The target was a bacterial YokE-like PH domain-containing protein.

Target sequence: MKKTILYRLFGIGSVPEKLRPVLDREGVVAIDEGIGGWFVAKHVNGPGKRYCHRTEGFSGCLAVTKTRVVCYTYGKRQINISVKDPKIVSLYVDTPTKQKLCISFESSNFRDGWQGVIEFQFRTDKAFLFREALAAIGAQQGTAVDAGKSDPDRLSSPSGRR

Starting minibinder: QDDDDDFDEYSDDKKAKMAKKMLKFAKSHPSSKYSKKLAKVPKRFLDEYDASGEIDSDELRDFMKLFQYLISSNSSDDDLELLLLELQ

Predicted structure:
């Protein structure tokens, strides 16, 4: 898979220099850098922001270690969640092809006062490796949009019949 | 805070190097219909860097989004490979 031009020219989309040794010490399960794709915000509302549907390209990195899931795009941290955090079940993982990975979630699960669905659609040759790594720590199969249209019991509700 | 700083992956010196490369790109491709915008913003970053020693990470990131969009929309893969050779 060809790396983004921003990564090849400027290193944008790499794991931050100070973080890389930390991730290596934690034990890397899956990692990729210089990966392109699409950030998609679907009906997202928050302080000062309102999107019906917004799509942006990015250059980023994704890593799963024995300790955490982390994603940076354009040098900004987008995901940093412990594998033991109960919010892991709020992440949805889909692999439409072996080269496409979608991680999606309801933004309200991670930021108070926000609504709507966030998707990160990565282009990576490691899509199936990431899927297996994320499934192993409890992330859900599918997309957050599709889960919102189906039985809410799949959203880690304790009652199961709600 | 310093062990998890997610805005400033790069020092201000590295940001200035990025701005210089982008300005060089814009000057090398004057026939691009976006060449003025591609030159104006990096020049402003370099002026700010010369004045204060800093480049705003949010503004640089917003420009990086624009840069990637414009290059992807207006260049073939062969043109991009030539660009990468010119910016080494």
């Amino acid at each position: 898979m060809k790396k983004t031009i921003l990564y090849r020219l400027f290193g944008i989309g790499s794991v931050p220099e100070k973080l890389r040794p930390v991730l290596d010490r934690e034990g890397v399960v899956a990692i990729d850098e210089g990966i392109g794709g699409w950030f998609v915000a679907k009906h997202v509302n928050g302080p000062g922001k309102r999107y019906c549907h917004r799509t942006e390209g990015f250059s980023g990195c994704l890593a799963v270690t024995k300790t955490r899931v982390v994603c940076y795009t354009y040098g900004k941290r987008q995901i940093n969640i412990s594998v033991k955090d109960p919010k892991i079940v709020s992440l949805y993982v889909d692999t439409p092809t072996k080269q496409k990975l979608c991680i999606s979630f309801e933004s309200s699960n991670f930021r108070d006062g926000w609504q709507g669905v966030i998707e990160f659609q990565f282009r990576t040759d490691k899509a199936f490796l990431f899927r297996e790594a994320l499934a192993a720590i409890g992330a859900q199969q599918g997309t957050a949009v599709d889960a919102g249209k189906s039985d809410p019991d799949r959203l880690s509700s304790p009652s199961g019949r709600r | 805070q310093d062990d998890d700083d997610d805005f400033d992956e790069y020092s201000d010196d590295k940001k200035a190097k990025m701005a210089k490369k982008m300005l060089k790109f814009a000057k090398s491709h004057p026939s691009s219909k976006y060449s003025k915008k591609l030159a104006k913003v990096p020049k402003r970053f370099l002026d700010e860097y010369d004045a204060s020693g800093e480049i705003d990470s949010d503004e640089l990131r917003d420009f990086m989004k624009l840069f990637q969009y414009l290059i992807s929309s207006n260049s073939s893969d062969d043109d991009l490979e030539l660009l990468l050779l010119e910016l080494q």

All structures were predicted, and every verdict on binding came from calculations on them rather than from experiment.

## Trial 1

F7R/Y10G/E81R changed two loop aromatics that grazed the target and a glutamate salt-bridged to target K2 and R8. Computed binding went down, and no reliable pose emerged. An arginine facing two positive side chains may have been repelled, though the loop mutations could also have contributed.

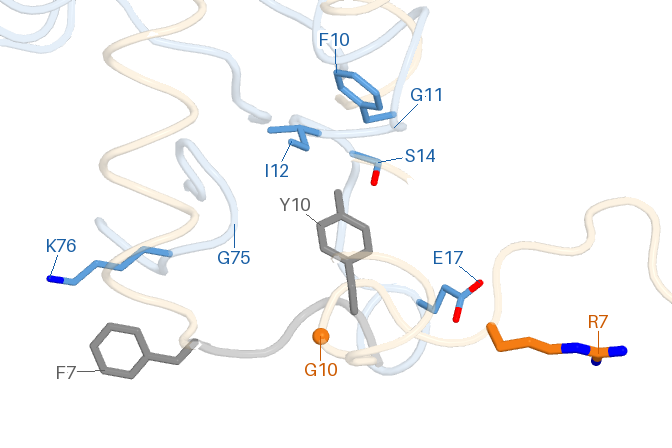
Y10G and F7R overlaid on the parent's pose near target I12 and G75, with old side chains gray, new ones orange and target residues blue. The close-ups each come from a single predicted structure, whose polar contacts are dashed; a bond that most other predictions lack is treated as absent in the text.

## Trial 2

K65F/Q68V/Y10I altered Y10 again, along with K65, which paired with target E56, and Q68, which hydrogen-bonded to the backbone of target F58. The variant scored below the parent. Its placement was uncertain, perhaps because neither phenylalanine nor valine could supply those polar interactions.

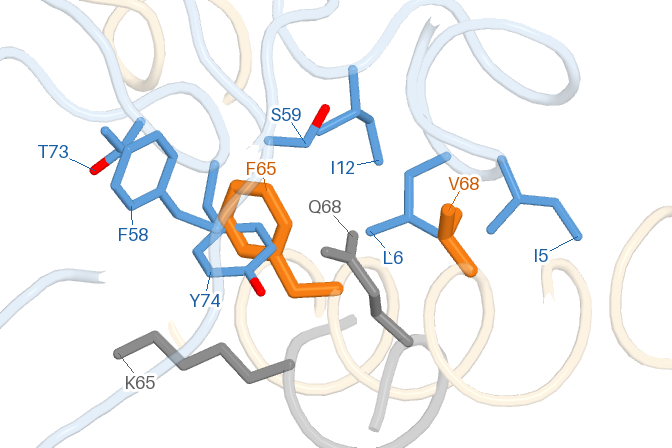
K65F and Q68V overlaid on the parent's pose near target F58 and Y74.

## Trial 3

In D6N/M22Q/D77E, M22 had rested against target F10, while both aspartates had only brushed the target. The calculation disfavored the variant and gave no dependable pose. A polar glutamine may have suited the phenyl ring poorly.

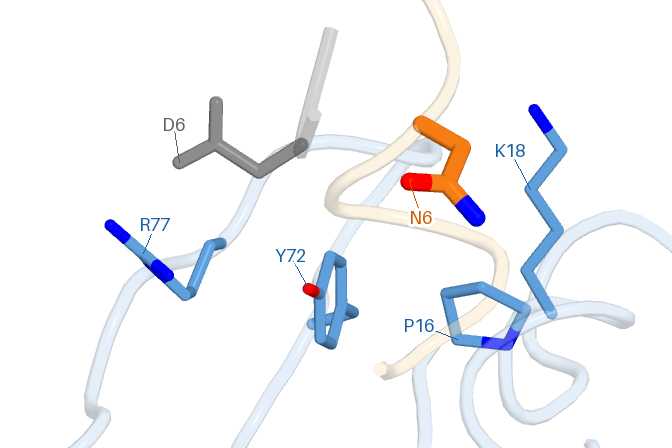
D6N overlaid on the parent's pose near target Y72 and R77.

## Trial 4

D77E/L84I changed helix 4, where D77 scarcely reached target K2 and L84 lay against target R8 and L9. Computed binding went up, making this the new parent. E77 formed salt bridges with target K2 and R8, plausibly through its longer reach. I84 kept the leucine's contacts, although binder L87 lost touch with target L9.

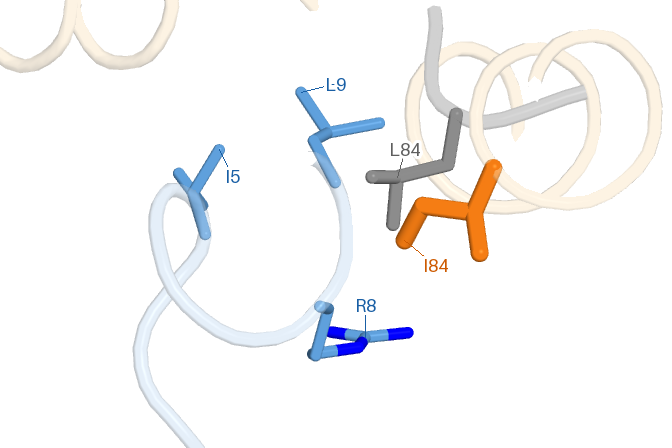
L84I beside target R8 and L9.

## Trial 5

M22A/R61I/L83I replaced the methionine on target F10, an arginine touching target Y74 and K76, and a leucine with no stable contact. This variant scored above the parent and succeeded it. I61 packed against target Y74, and removing a positive charge beside target K76 may have helped. As A22 drew back from target F10, binder M18 met that ring, and binder K21 hydrogen-bonded to the backbone of target L9.

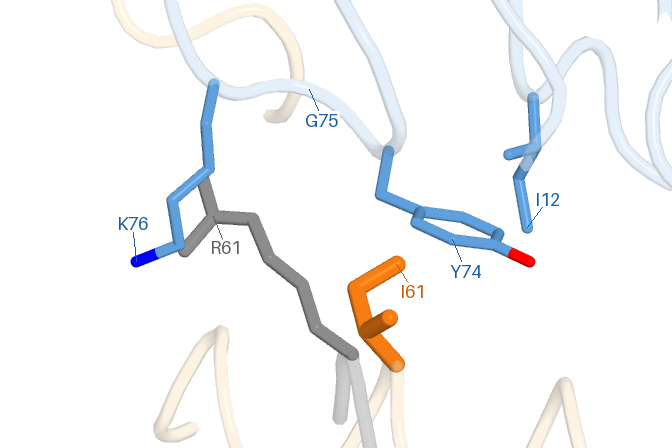
R61I beside target Y74 and K76.

## Trial 6

Of the residues changed by Q68H/I71L/L82E, only Q68 had a lasting contact, with target L6. By the model, the variant was less likely to bind. H68 touched target L6 and F58, L71 reached target I5, and E82 made no steady contact. This added packing did not explain the decline.

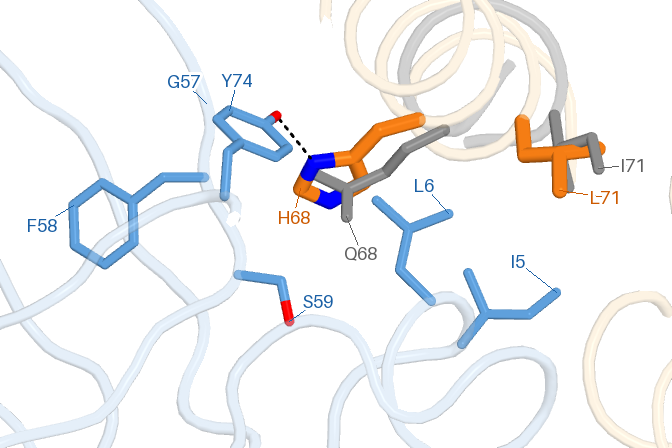
Q68H and I71L near target I5, L6 and F58, with the parent overlaid on the new pose.

## Trial 7

Y10W/L80K replaced a tyrosine lying against target I12, Y74 and G75, and a leucine skimming target I5. Computed binding hardly changed, so the parent stayed. W10 kept the packing without the tyrosine's hydrogen bond to the backbone of target G75, and K80 leaned on target I5. Position 10 apparently accepted another large aromatic.

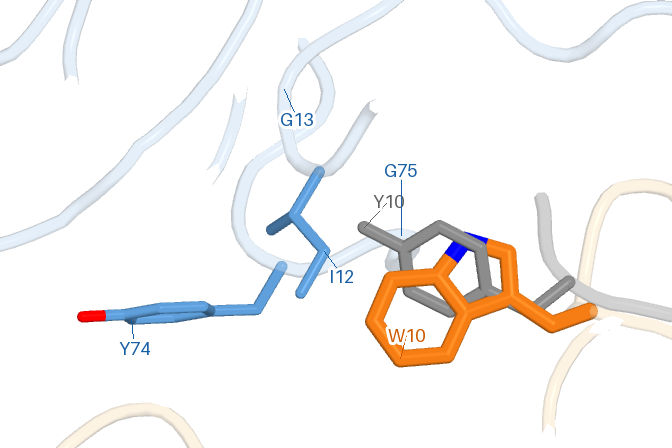
Y10W beside target I12, Y74 and G75.

## Trial 8

E9L/E81V/Q88L removed E9 from target P16 and G75, E81 from target K2 and R8, and Q88 from its hydrogen bond to the backbone of target R8. The variant scored far below the parent. The new leucine at 9 preserved its packing, but V81 and L88 made no lasting contacts. The lost salt bridges were a likely cost.

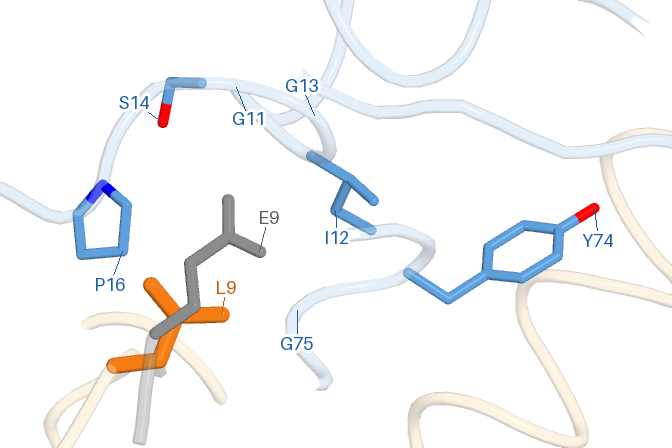
E9L beside target P16 and G75.

## Trial 9

E9V/M64L/Q68H changed E9 on target P16 and G75, M64 on target L6, F10 and I12, and Q68 on target L6. The calculation favored this variant, which became the parent. V9 added target Y72, H68 added target I5, and L64 kept target F10 and I12, with binder I61 now also reaching I12. Better nonpolar packing was a plausible reason, but Q68H had also appeared in a disfavored variant, and no single mutation could be credited.

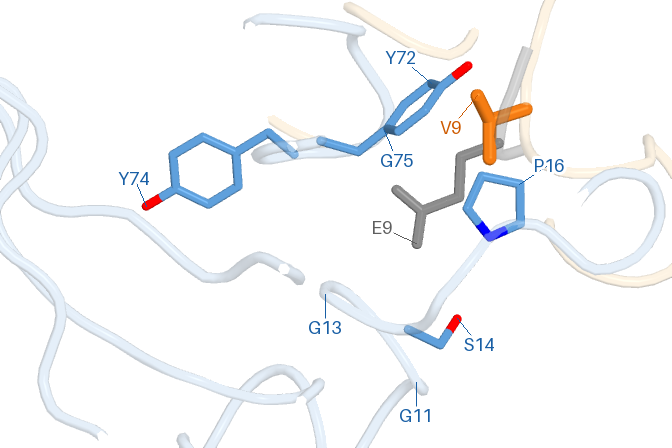
E9V beside target P16, Y72 and G75.

## Trial 10

K21Q/F67L changed two residues flanking target F10, of which K21 also bonded to the backbone of target L9. Computed binding fell sharply. Both replacements still touched the ring, but the hydrogen bond was gone. Leucine may also have been a poorer partner for it than phenylalanine.

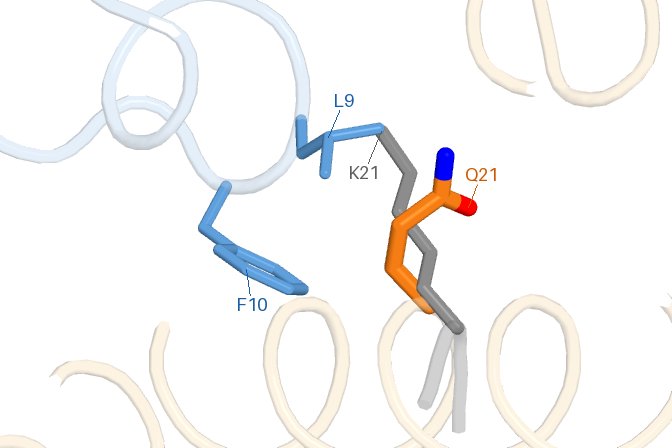
K21Q beside target L9 and F10.

## Trial 11

D4A/F7L/E81D altered loop residues grazing target R77 and K18, and shortened the glutamate paired with target K2 and R8. The variant was much less likely to bind, by the model. D81 kept both salt bridges, and A4 lost only a faint contact. The contacts left so large a drop unexplained.

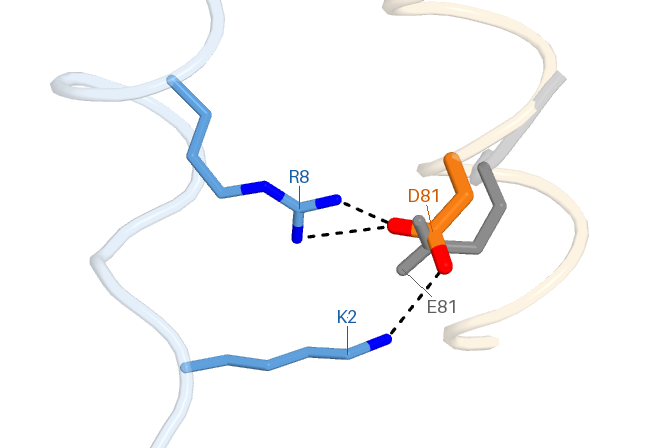
E81D beside target K2 and R8.

## Trial 12

Y10L/D58N/E81L replaced the tyrosine on target I12 and G75, an aspartate paired with target K76, and E81 again. The calculation strongly disfavored it. The binder shifted, L10 only skimmed target I12, N58 offered target K76 just a hydrogen bond, and L81 lost its partners. Neutralizing two acids that faced basic residues probably hurt.

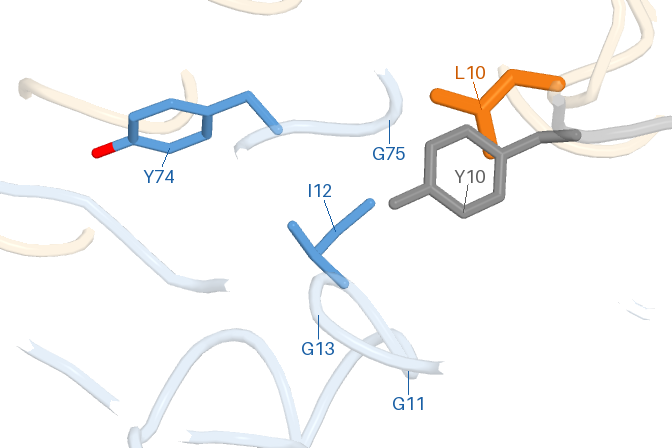
Y10L beside target I12 and G75.

## Trial 13

K21Q/K65R changed the lysine at target L9 and F10 and the one at target E56 and Y74. This variant scored below the parent. Yet both new residues reproduced the old contacts, this time including the backbone hydrogen bond at position 21, so the cause was unclear.

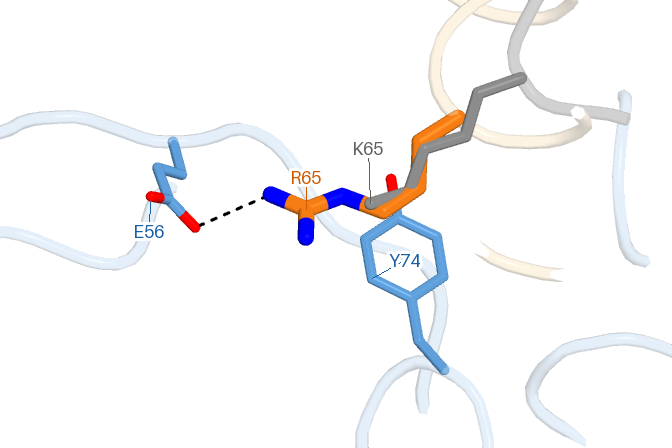
K65R beside target E56 and Y74.

## Trial 14

M18R/K65R combined the same change opposite target E56 with replacement of the methionine on target F10. Computed binding dropped steeply, leaving no trustworthy pose. Since R65 had retained its salt bridge in the previous trial, a charge against the hydrophobic patch at position 18 was the likelier problem.

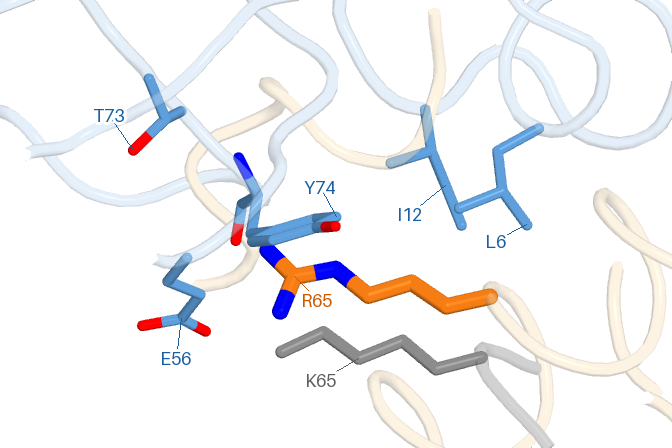
K65R overlaid on the parent's pose near target E56 and Y74.

## Trial 15

Q1D/M18L changed the N-terminal residue, which brushed target N80, and again the methionine on target F10. The variant scored well below the parent. L18 touched target F10 and I12, binder I61 traded target I12 for K76, and D1 made no stable contact. Branched leucine may have disturbed packing that flexible methionine allowed, although its effect was not isolated.

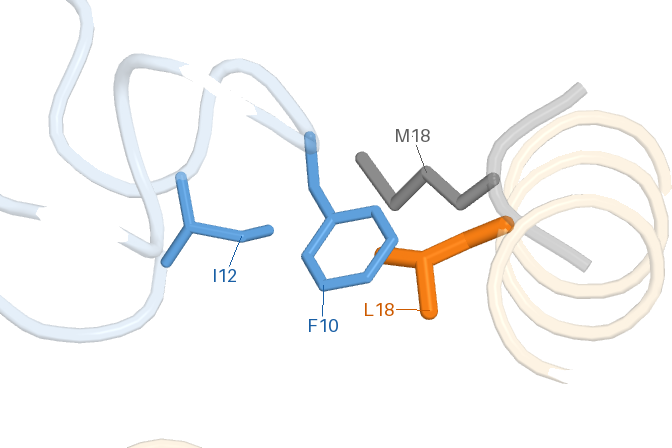
M18L beside target F10 and I12.

## Trial 16

Q1N/D5E/V9A altered Q1 near target N80, D5 paired with target R77, and V9 on target P16, Y72 and G75. The calculation rated it about level with the parent, which was kept. E5 touched target R77 without a salt bridge, and A9 lost target Y72. A restored hydrogen bond from binder Y10 to the backbone of target G75 may have compensated.

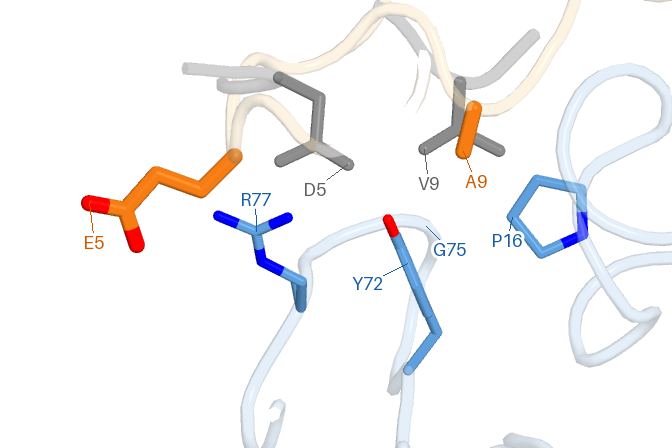
V9A and D5E near target P16, Y72 and R77.

## Trial 17

D5E/F67E/H68Q changed the partners of target R77, of target F10, and of target I5 and L6, respectively. By the model, binding became far less likely. The pose moved, E67 scarcely met target F10, and binder I84 lost target R8 and L9. D5E had been tolerated before and Q68 kept the histidine's contacts, which pointed to the charge at position 67.

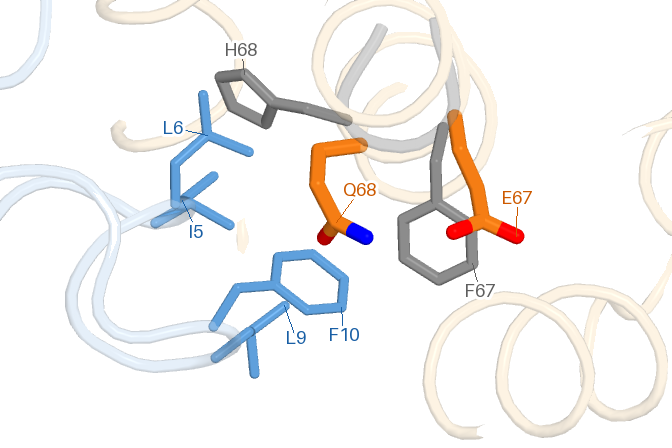
H68Q and F67E near target I5, L6 and F10.

## The final design

The best design came from trial 9 and carried E9V/M22A/R61I/M64L/Q68H/D77E/L83I/L84I. It scored far above the start, with a confidently predicted interface.

Final sequence: QDDDDDFDVYSDDKKAKMAKKALKFAKSHPSSKYSKKLAKVPKRFLDEYDASGEIDSDELIDFLKLFHYLISSNSSEDDLELIILELQ

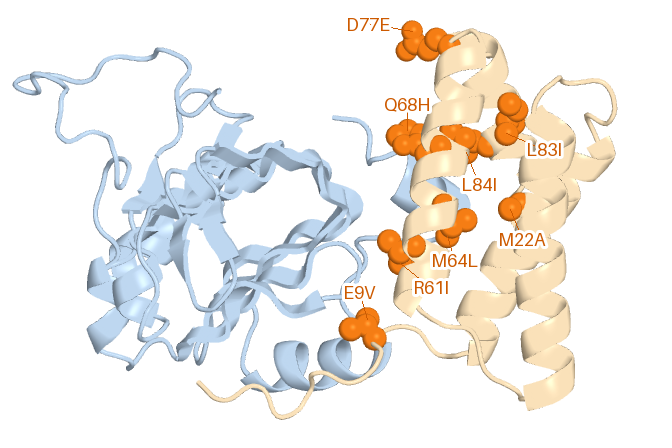
The final complex, with the target pale blue, the binder pale orange and side chains differing from the start as orange spheres.

The predictions favored nonpolar cover for target L9, F10 and I12, supplied by binder M18, I61, L64, F67, I84 and L87, with binder H68 against target I5 and L6. Along the target's loops, they favored a small nonpolar residue at binder position 9 and a large aromatic at 10.

Around this core, the favored design matched charges: binder E81 faced target K2 and R8, binder D58 faced target K76, binder D5 faced target R77, and binder K65 faced target E56. Binder K21 bonded to the backbone of target L9.

The calculations argued against charged replacements at binder positions 18 and 67 and against any tested substitute for E81. Even conservative changes such as M18L, K21Q and K65R appeared only in disfavored variants. Because mutations were always tested together, these preferences remained inferences.